The starting design was an antibody Fv set against an Amphi-Trp domain-containing protein from [Candida] subhashii, with its heavy chain mainly on the target's strands and its light chain mainly on a helix.

Target: MSQKESFELTIKADSSMGDVKELMENVLDLGGTIIEQTPEHNSLEIRLPRGKINDLDVSHVEHLQYVDDSKGETTTW

Starting Fv: VH: EVQLVESGGGLVQPGGSLRLSCAASGFTFSDSFMHWVRQAPGKGLEWVAVVRPDRGTTNYADSVKGRFTISADTSKNTAYLQMNSLRAEDTAVYYCSRSDIDENWYLDYWGQGTLVTVSS VL: DIQMTQSPSSLSASVGDRVTITCRASQDIRKQLAWYQQKPGKAPKLLIYSADTLQSGVPSRFSGSRSGTDFTLTISSLQPEDFATYYCQQGFGIPLQLTFGQGTKVEIK

A model of the two together, with the target as the first chain:
């Protein structure tokens, strides 16, 4: 397992700091990495092993966007 | 054949400035995070700073925040550490290290280090 | 502000001994813990990441384990080349920030 995918998550505005921590812990438990947190945009850039996005608890995520690995550009689906 | 080669260390007076360089080869520079870690004589390891070369985002240890600036030049595969307002406690061997963007939190390759001595 | 408390600070052991070094995190860091070996005058070398995964090329006598916030590095049968200083390092800090333990020096008895 060597392939990972990047996502940018926009966190729901009403999420507590505890809710965000739980989301980050869920990412780590799935074998992912938290690449960057941007509090000003209430967003989190993560990487997950291929297919693991389907296992992520998105209850506190308002928007999820796949990010192109090679250039850091956002790819719309 | 990953290589990280530090340069720029030397003797400097307190309050002075010094710029360290870390030339990288053998891996895709933009697929990594570049770190500086220092070790004072006879002491343990202290993480100093990180830069994400493809986006330029950085973070610093509290002990150096406001005085040190980490940067990267992707066209030269080189990371830098600009050290200003140097103090005696900044005396250390400074290691360049990297982490892979996929698992950015542990340091799989290290340079041999460059010595910075801050003394009157 | 995640603190790593490493113990012991030093130990003396003989070739063939089982050696155990511990590291305690001040908060839950999941499995975001790495171990490094450093010999005098040399850069550190990564041994273990994700608490228990051996880096490529590291001898199988090295192992890591986790129980909550307590992490253990074990050398099952100490060899002459294993006399070195060992550091743990957390990688849970967000934004990305790393913290090392104080180190454990393993010396010849």

Nothing here was measured at the bench: structures and outcomes alike were computed. Numbering runs sequentially along each chain, not by an antibody scheme.

Heavy Arg52 and Arg55 faced an acidic patch at target Glu36 and Glu45, heavy Phe33 rested on target Ile35, and acidic residues in CDR-H3 paired with target Lys4 and Arg47. The light chain covered target Met24, Glu25, Leu28 and Asp29. A script chose the edits, applying them each time to the best design so far, the incumbent.

The first variant changed heavy Trp105 to Gln in CDR-H3, where the tryptophan had no lasting contact with the target. The binder bearing it was predicted to engage the target more tightly than the starting design did, and it became the incumbent. Gln105 only grazed target Leu28, so shedding the large ring may have mattered more than any new contact.

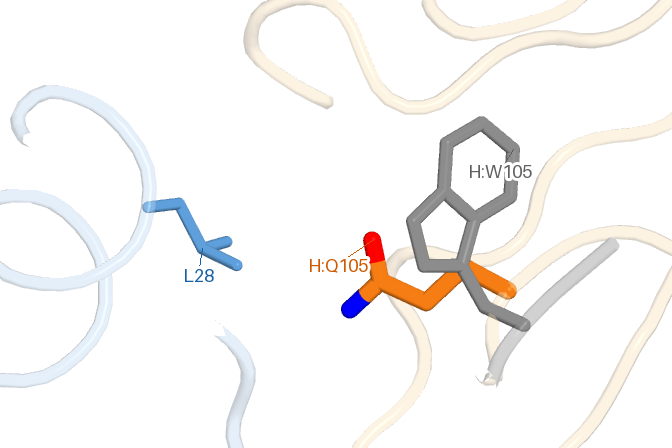
Heavy Trp105 to Gln near target Leu28, with the old side chain gray, the new one orange and the target blue. Dashes in these pictures mark polar contacts in a single prediction; the text goes by what most predictions agree on, which may be fewer bonds.

Next came heavy Asn104 to Pro. The asparagine lay against target Thr33 and hydrogen-bonded to the backbone of target Ile34. The model suggested that this edit severely hindered recognition, and it was dropped. No reliable pose emerged. Proline cannot supply that hydrogen bond and restricts the loop's backbone, either of which could explain the loss.

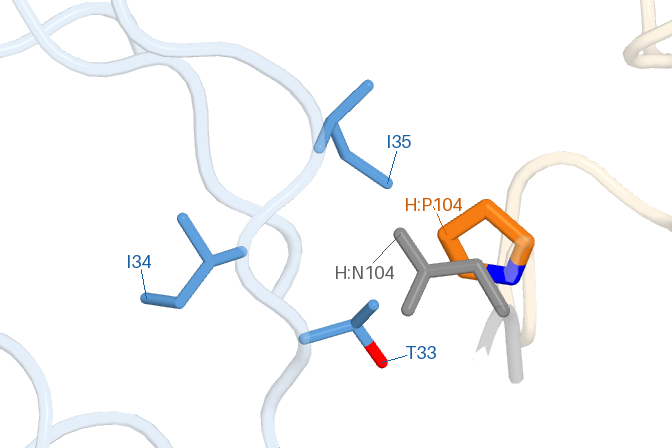
Heavy Asn104 to Pro beside target Thr33, Ile34 and Ile35.

Heavy Phe33 to Trp was paired with heavy Glu103 to Trp. The phenylalanine, in CDR-H1, sat on target Ile35, while the glutamate brushed target Lys4 and Thr33. The predicted affinity trailed the incumbent's by a wide margin. The Fv could not be placed with confidence, perhaps because one or both tryptophans lacked room.

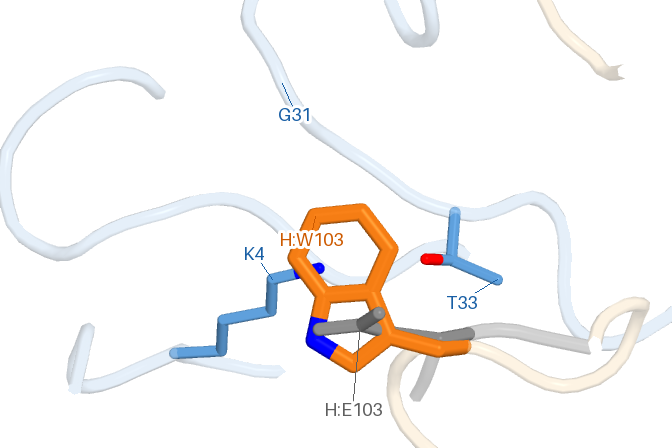
Heavy Glu103 to Trp with target Lys4, Gly31 and Thr33.

Another variant combined heavy Asp54 to Ala, in CDR-H2, with heavy Gln105 to Tyr. The aspartate had no stable partner on the target, and the glutamine just reached target Leu28. These edits left the Fv a weaker predicted binder and were not kept. Neither new residue held a contact, so the contacts offered little explanation.

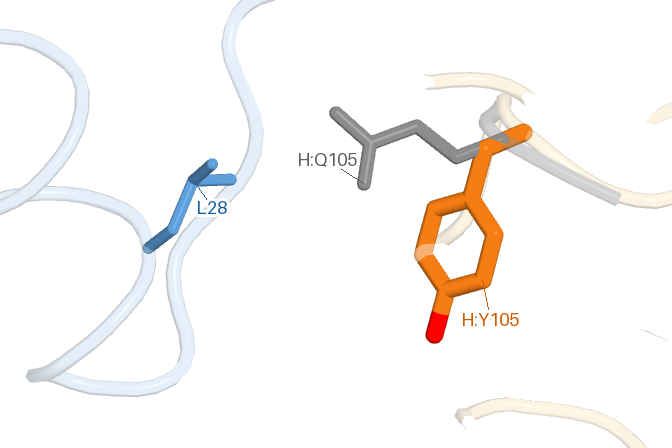
Heavy Gln105 to Tyr near target Leu28.

Heavy Arg52 to Ile went in alongside light Arg30 to Ser. The heavy arginine formed salt bridges with target Glu36 and Glu45; the light one leaned on target Glu25 and paired with target Asp29. In the model, the edits yielded a far looser binder, and the incumbent stood. There was no trustworthy pose. Removing positive charge opposite acidic patches was the likely cause, though neither arginine's share was isolated.

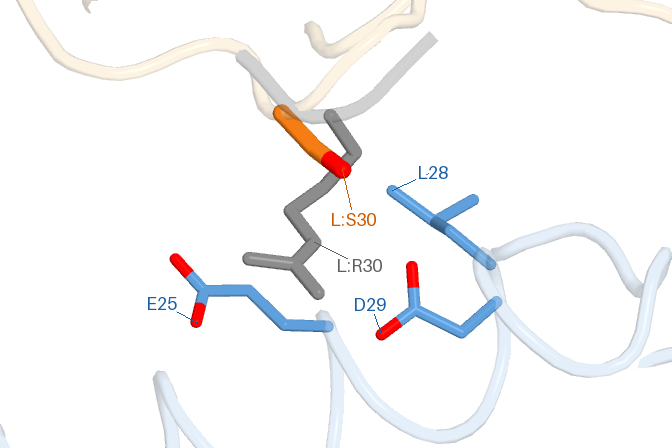
Light Arg30 to Ser with target Glu25, Leu28 and Asp29.

Heavy Asp54 to Ala was then combined with heavy Gln105 to Val, again replacing an aspartate with no steady partner and a glutamine that skimmed target Leu28. This variant was predicted to engage the target far more tightly than the incumbent, and both edits were carried forward. Neither new residue kept a target contact, and heavy Asp102 and Asn104 lost theirs with target Thr33, so contacts did not explain the gain. With Ala54 present in both variants, valine clearly beat tyrosine, possibly because a compact, branched side chain suited the loop's shape. Ala54 was never tested alone.

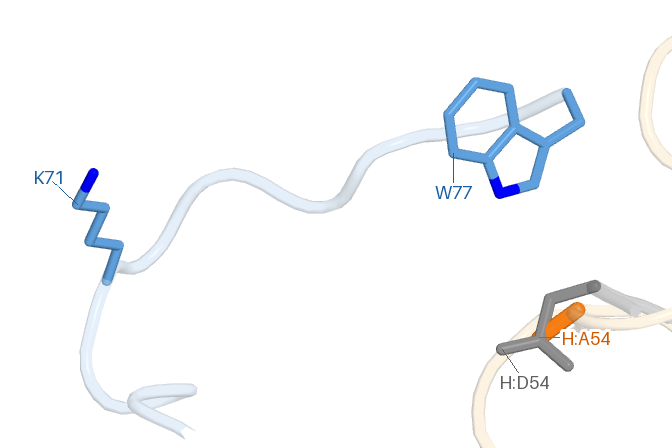
Heavy Asp54 to Ala with target Lys71 and Trp77.

The next variant carried heavy Asn104 to Pro, heavy Val105 to Gln and light Gly93 to Asn. Of the old residues, only Asn104 held the target, through the backbone of Ile34. The model suggested that the set greatly hindered recognition, and it was discarded. No dependable pose was found. Proline was a natural suspect given its earlier result, but losing the valine may have contributed.

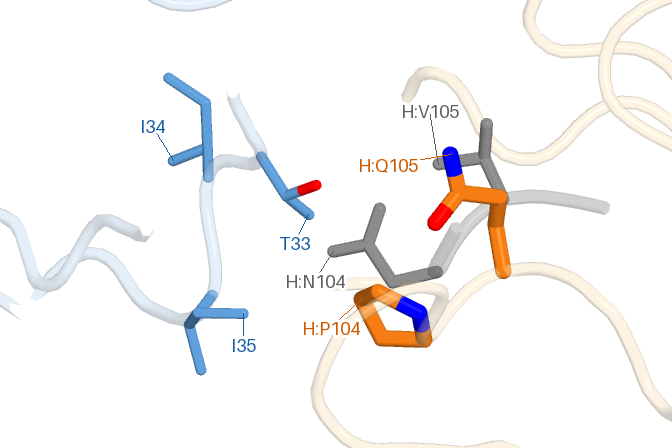
Heavy Asn104 to Pro and Val105 to Gln beside target Thr33, Ile34 and Ile35.

Heavy Arg52 to Asn, Arg55 to Lys and Asp102 to Glu were tried together. Both arginines then paired with target Glu36 and Glu45. The aspartate lay against target Lys4 and Arg47, with a backbone hydrogen bond to the former and a salt bridge to the latter. The computed affinity fell far short of the incumbent's, and the pose was unresolved. Lost charge at 52 or altered reach at 55 and 102 could each have disrupted the pairing.

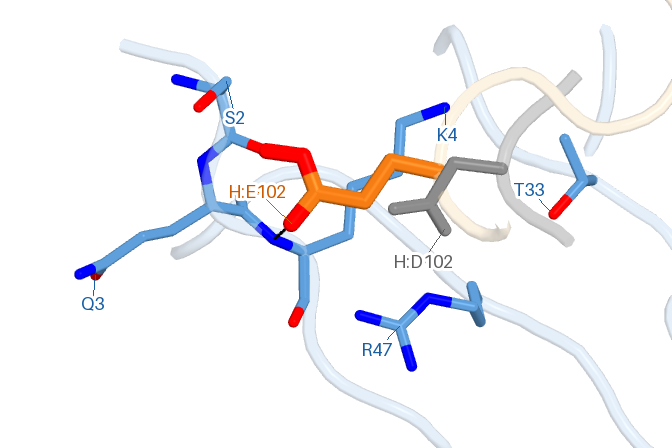
Heavy Asp102 to Glu with target Gln3, Lys4, Thr33 and Arg47.

In CDR-H3, heavy Ile101 to Leu was joined by heavy Asn104 to Ser. The isoleucine nestled against target Ile35 and Arg47, and the asparagine bonded to the backbone of target Ile34. The pair left the Fv a much weaker predicted binder and was rejected. Leu101 kept Ile35 but lost Arg47, while Ser104 only brushed target Thr33 and Ile34. Heavy Asp102 regained its backbone bond to target Thr33. Serine was probably too short to replace the asparagine, though leucine's different branching may also have hurt.

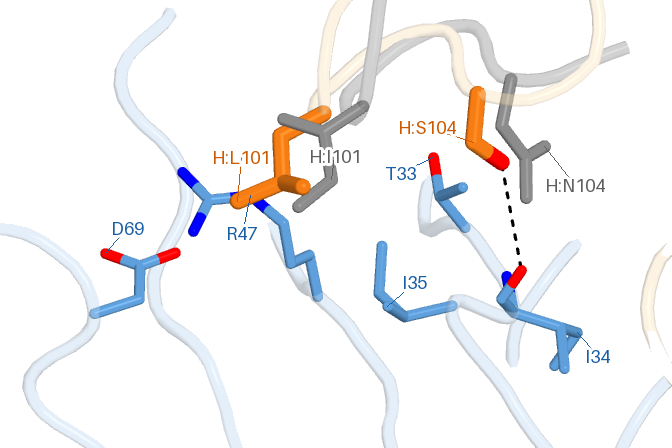
Heavy Ile101 to Leu and Asn104 to Ser with target Thr33, Ile34, Ile35 and Arg47.

Heavy Ile101 to Leu was also tried with heavy Asn104 to Gly, putting the same contacts with target Ile34, Ile35 and Arg47 in play. This yielded a far looser binder in the model, leaving the incumbent in place. No convincing pose resulted. Glycine has no side chain to reach the strand and may have loosened the loop, but the shared leucine could not be excluded as a cause.

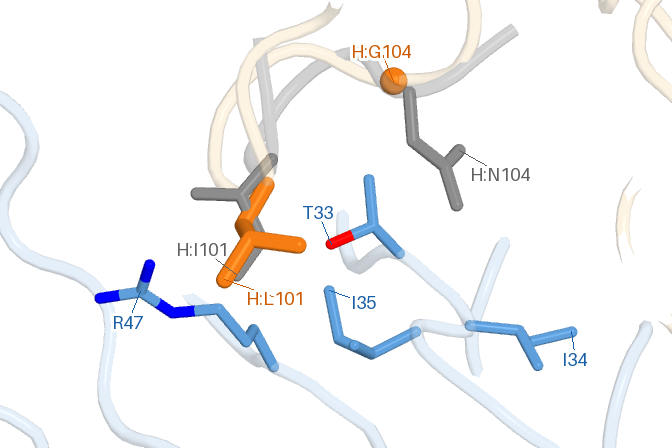
Heavy Ile101 to Leu and Asn104 to Gly with target Thr33, Ile34, Ile35 and Arg47.

Light Gly93 to Asn was tested alone, at a CDR-L3 position with no persistent target contact. The variant was predicted to engage the target about as tightly as the incumbent, which stayed. Asn93 found no partner either. The salt bridge from heavy Glu103 to target Lys4 disappeared, apparently at little cost.

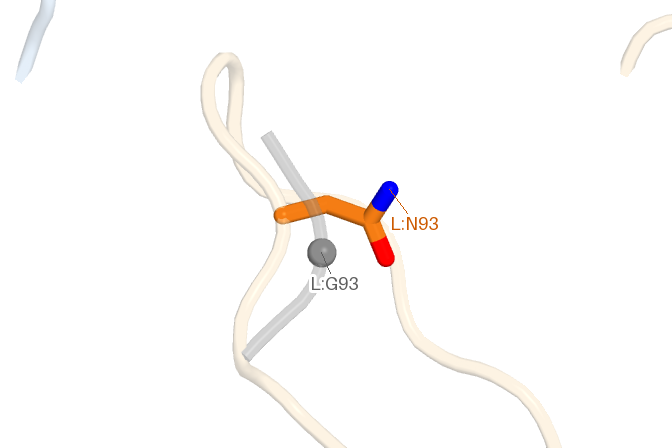
Light Gly93 to Asn, with no target residue close enough to draw.

Light Pro95 to Met altered another CDR-L3 residue without a steady contact. The model suggested that it had little effect on recognition, and it was not adopted. Met95 settled against target Gln37, but light Ile94 lost target Met24 and heavy Glu103 lost its bridge to target Lys4. The gain and losses may have cancelled.

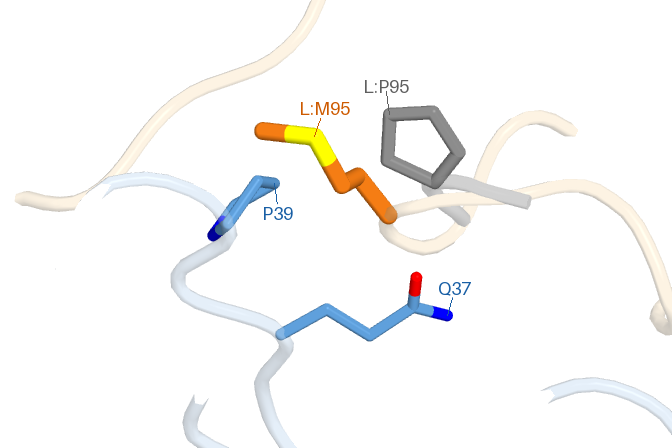
Light Pro95 to Met with target Gln37 and Pro39.

Heavy Ser30 to Thr, heavy Asp102 to Asn and light Gly93 to Asn came as a set. Only the aspartate had been holding the target, at Lys4 and Arg47. The predicted affinity exceeded the incumbent's, and all three edits were carried forward. Asn102 lay against target Gln3 and Lys4, made backbone hydrogen bonds to target Lys4 and Thr33, and met target Arg47 with a hydrogen bond instead of a salt bridge. The other new residues made no stable contact, and light Phe92 lost its contact with target Glu25. Position 102 looked the likeliest cause, though this variant could not establish that.

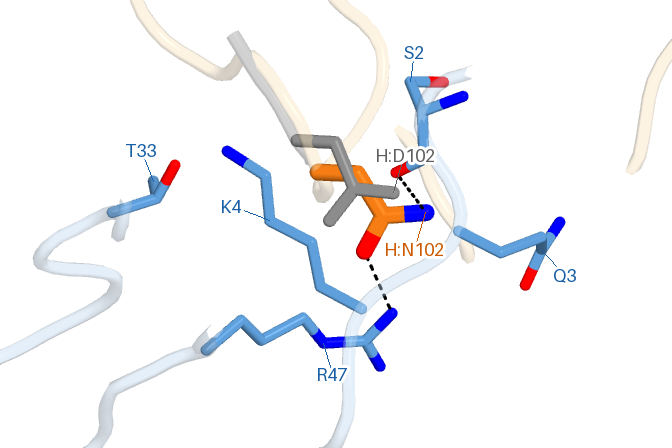
Heavy Asp102 to Asn with target Gln3, Lys4, Thr33 and Arg47.

Heavy Asn102 to Asp reversed just the residue touching target Gln3, Lys4, Thr33 and Arg47. It left the Fv a weaker predicted binder, so the asparagine stayed. Aspartate kept the backbone bonds and formed salt bridges with target Arg47 and Lys71, but lost Gln3. Light Phe92 and Ile94 also picked up target Lys21 and Gln37, respectively. Added salt bridges thus did not guarantee a gain; plausibly, a neutral amide cost less to strip of water here than a carboxylate.

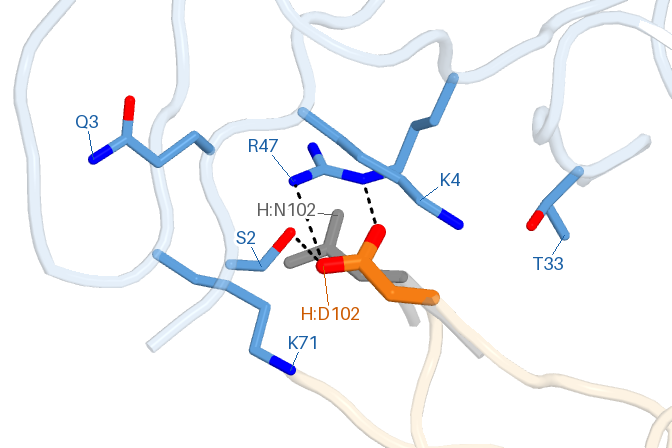
Heavy Asn102 to Asp with target Gln3, Lys4, Thr33, Arg47 and Lys71.

Heavy Thr30 to Ser reversed the CDR-H1 edit, where threonine had no regular contact with the target. It yielded a binder modelled as roughly equivalent to the incumbent, which was retained. Serine made no steady contact either, suggesting that the threonine had been a passenger.

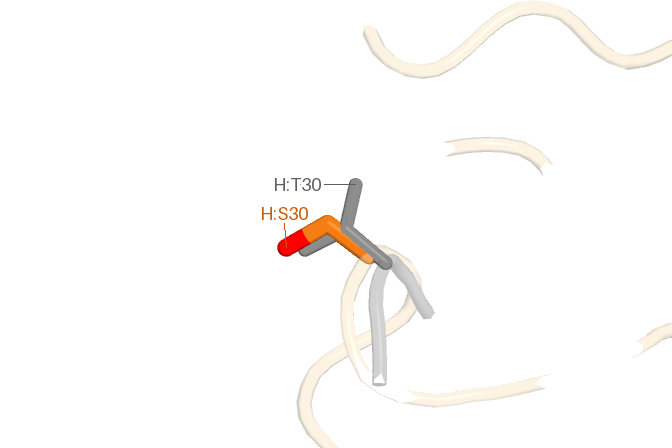
Heavy Thr30 to Ser, with no target residue near enough to show.

The best design overall carried heavy Ser30 to Thr, Asp54 to Ala, Asp102 to Asn and Trp105 to Val, plus light Gly93 to Asn. It was predicted to bind far better than the start, with moderate confidence in the modelled interface.

Final Fv: VH: EVQLVESGGGLVQPGGSLRLSCAASGFTFTDSFMHWVRQAPGKGLEWVAVVRPARGTTNYADSVKGRFTISADTSKNTAYLQMNSLRAEDTAVYYCSRSDINENVYLDYWGQGTLVTVSS VL: DIQMTQSPSSLSASVGDRVTITCRASQDIRKQLAWYQQKPGKAPKLLIYSADTLQSGVPSRFSGSRSGTDFTLTISSLQPEDFATYYCQQGFNIPLQLTFGQGTKVEIK

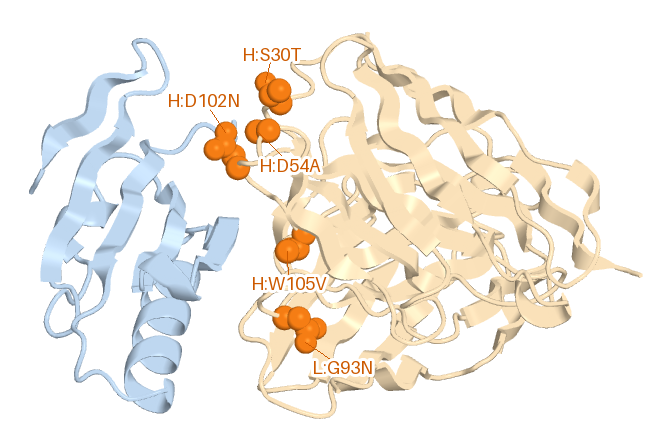
The whole final complex, with the target pale blue, the binder pale orange and side chains that differ from the start as orange spheres.

For this target, the predictions favored keeping arginines at heavy 52 and 55 opposite target Glu36 and Glu45, and at light 30 opposite target Asp29, although these were only changed in combinations. The best design also kept hydrophobic cover: heavy Phe33 and Ile101 on target Ile35, and the unedited light Phe92 and Ile94 over target Leu28, Met24 and Ile34. In CDR-H3, the predictions preferred neutral asparagine over aspartate at heavy 102, asparagine at heavy 104 to reach the target backbone, and compact valine at heavy 105, tested alongside heavy Ala54. They disfavored large aromatics at heavy 105, paired tryptophans at heavy 33 and 103, and every variant with proline, serine or glycine at heavy 104.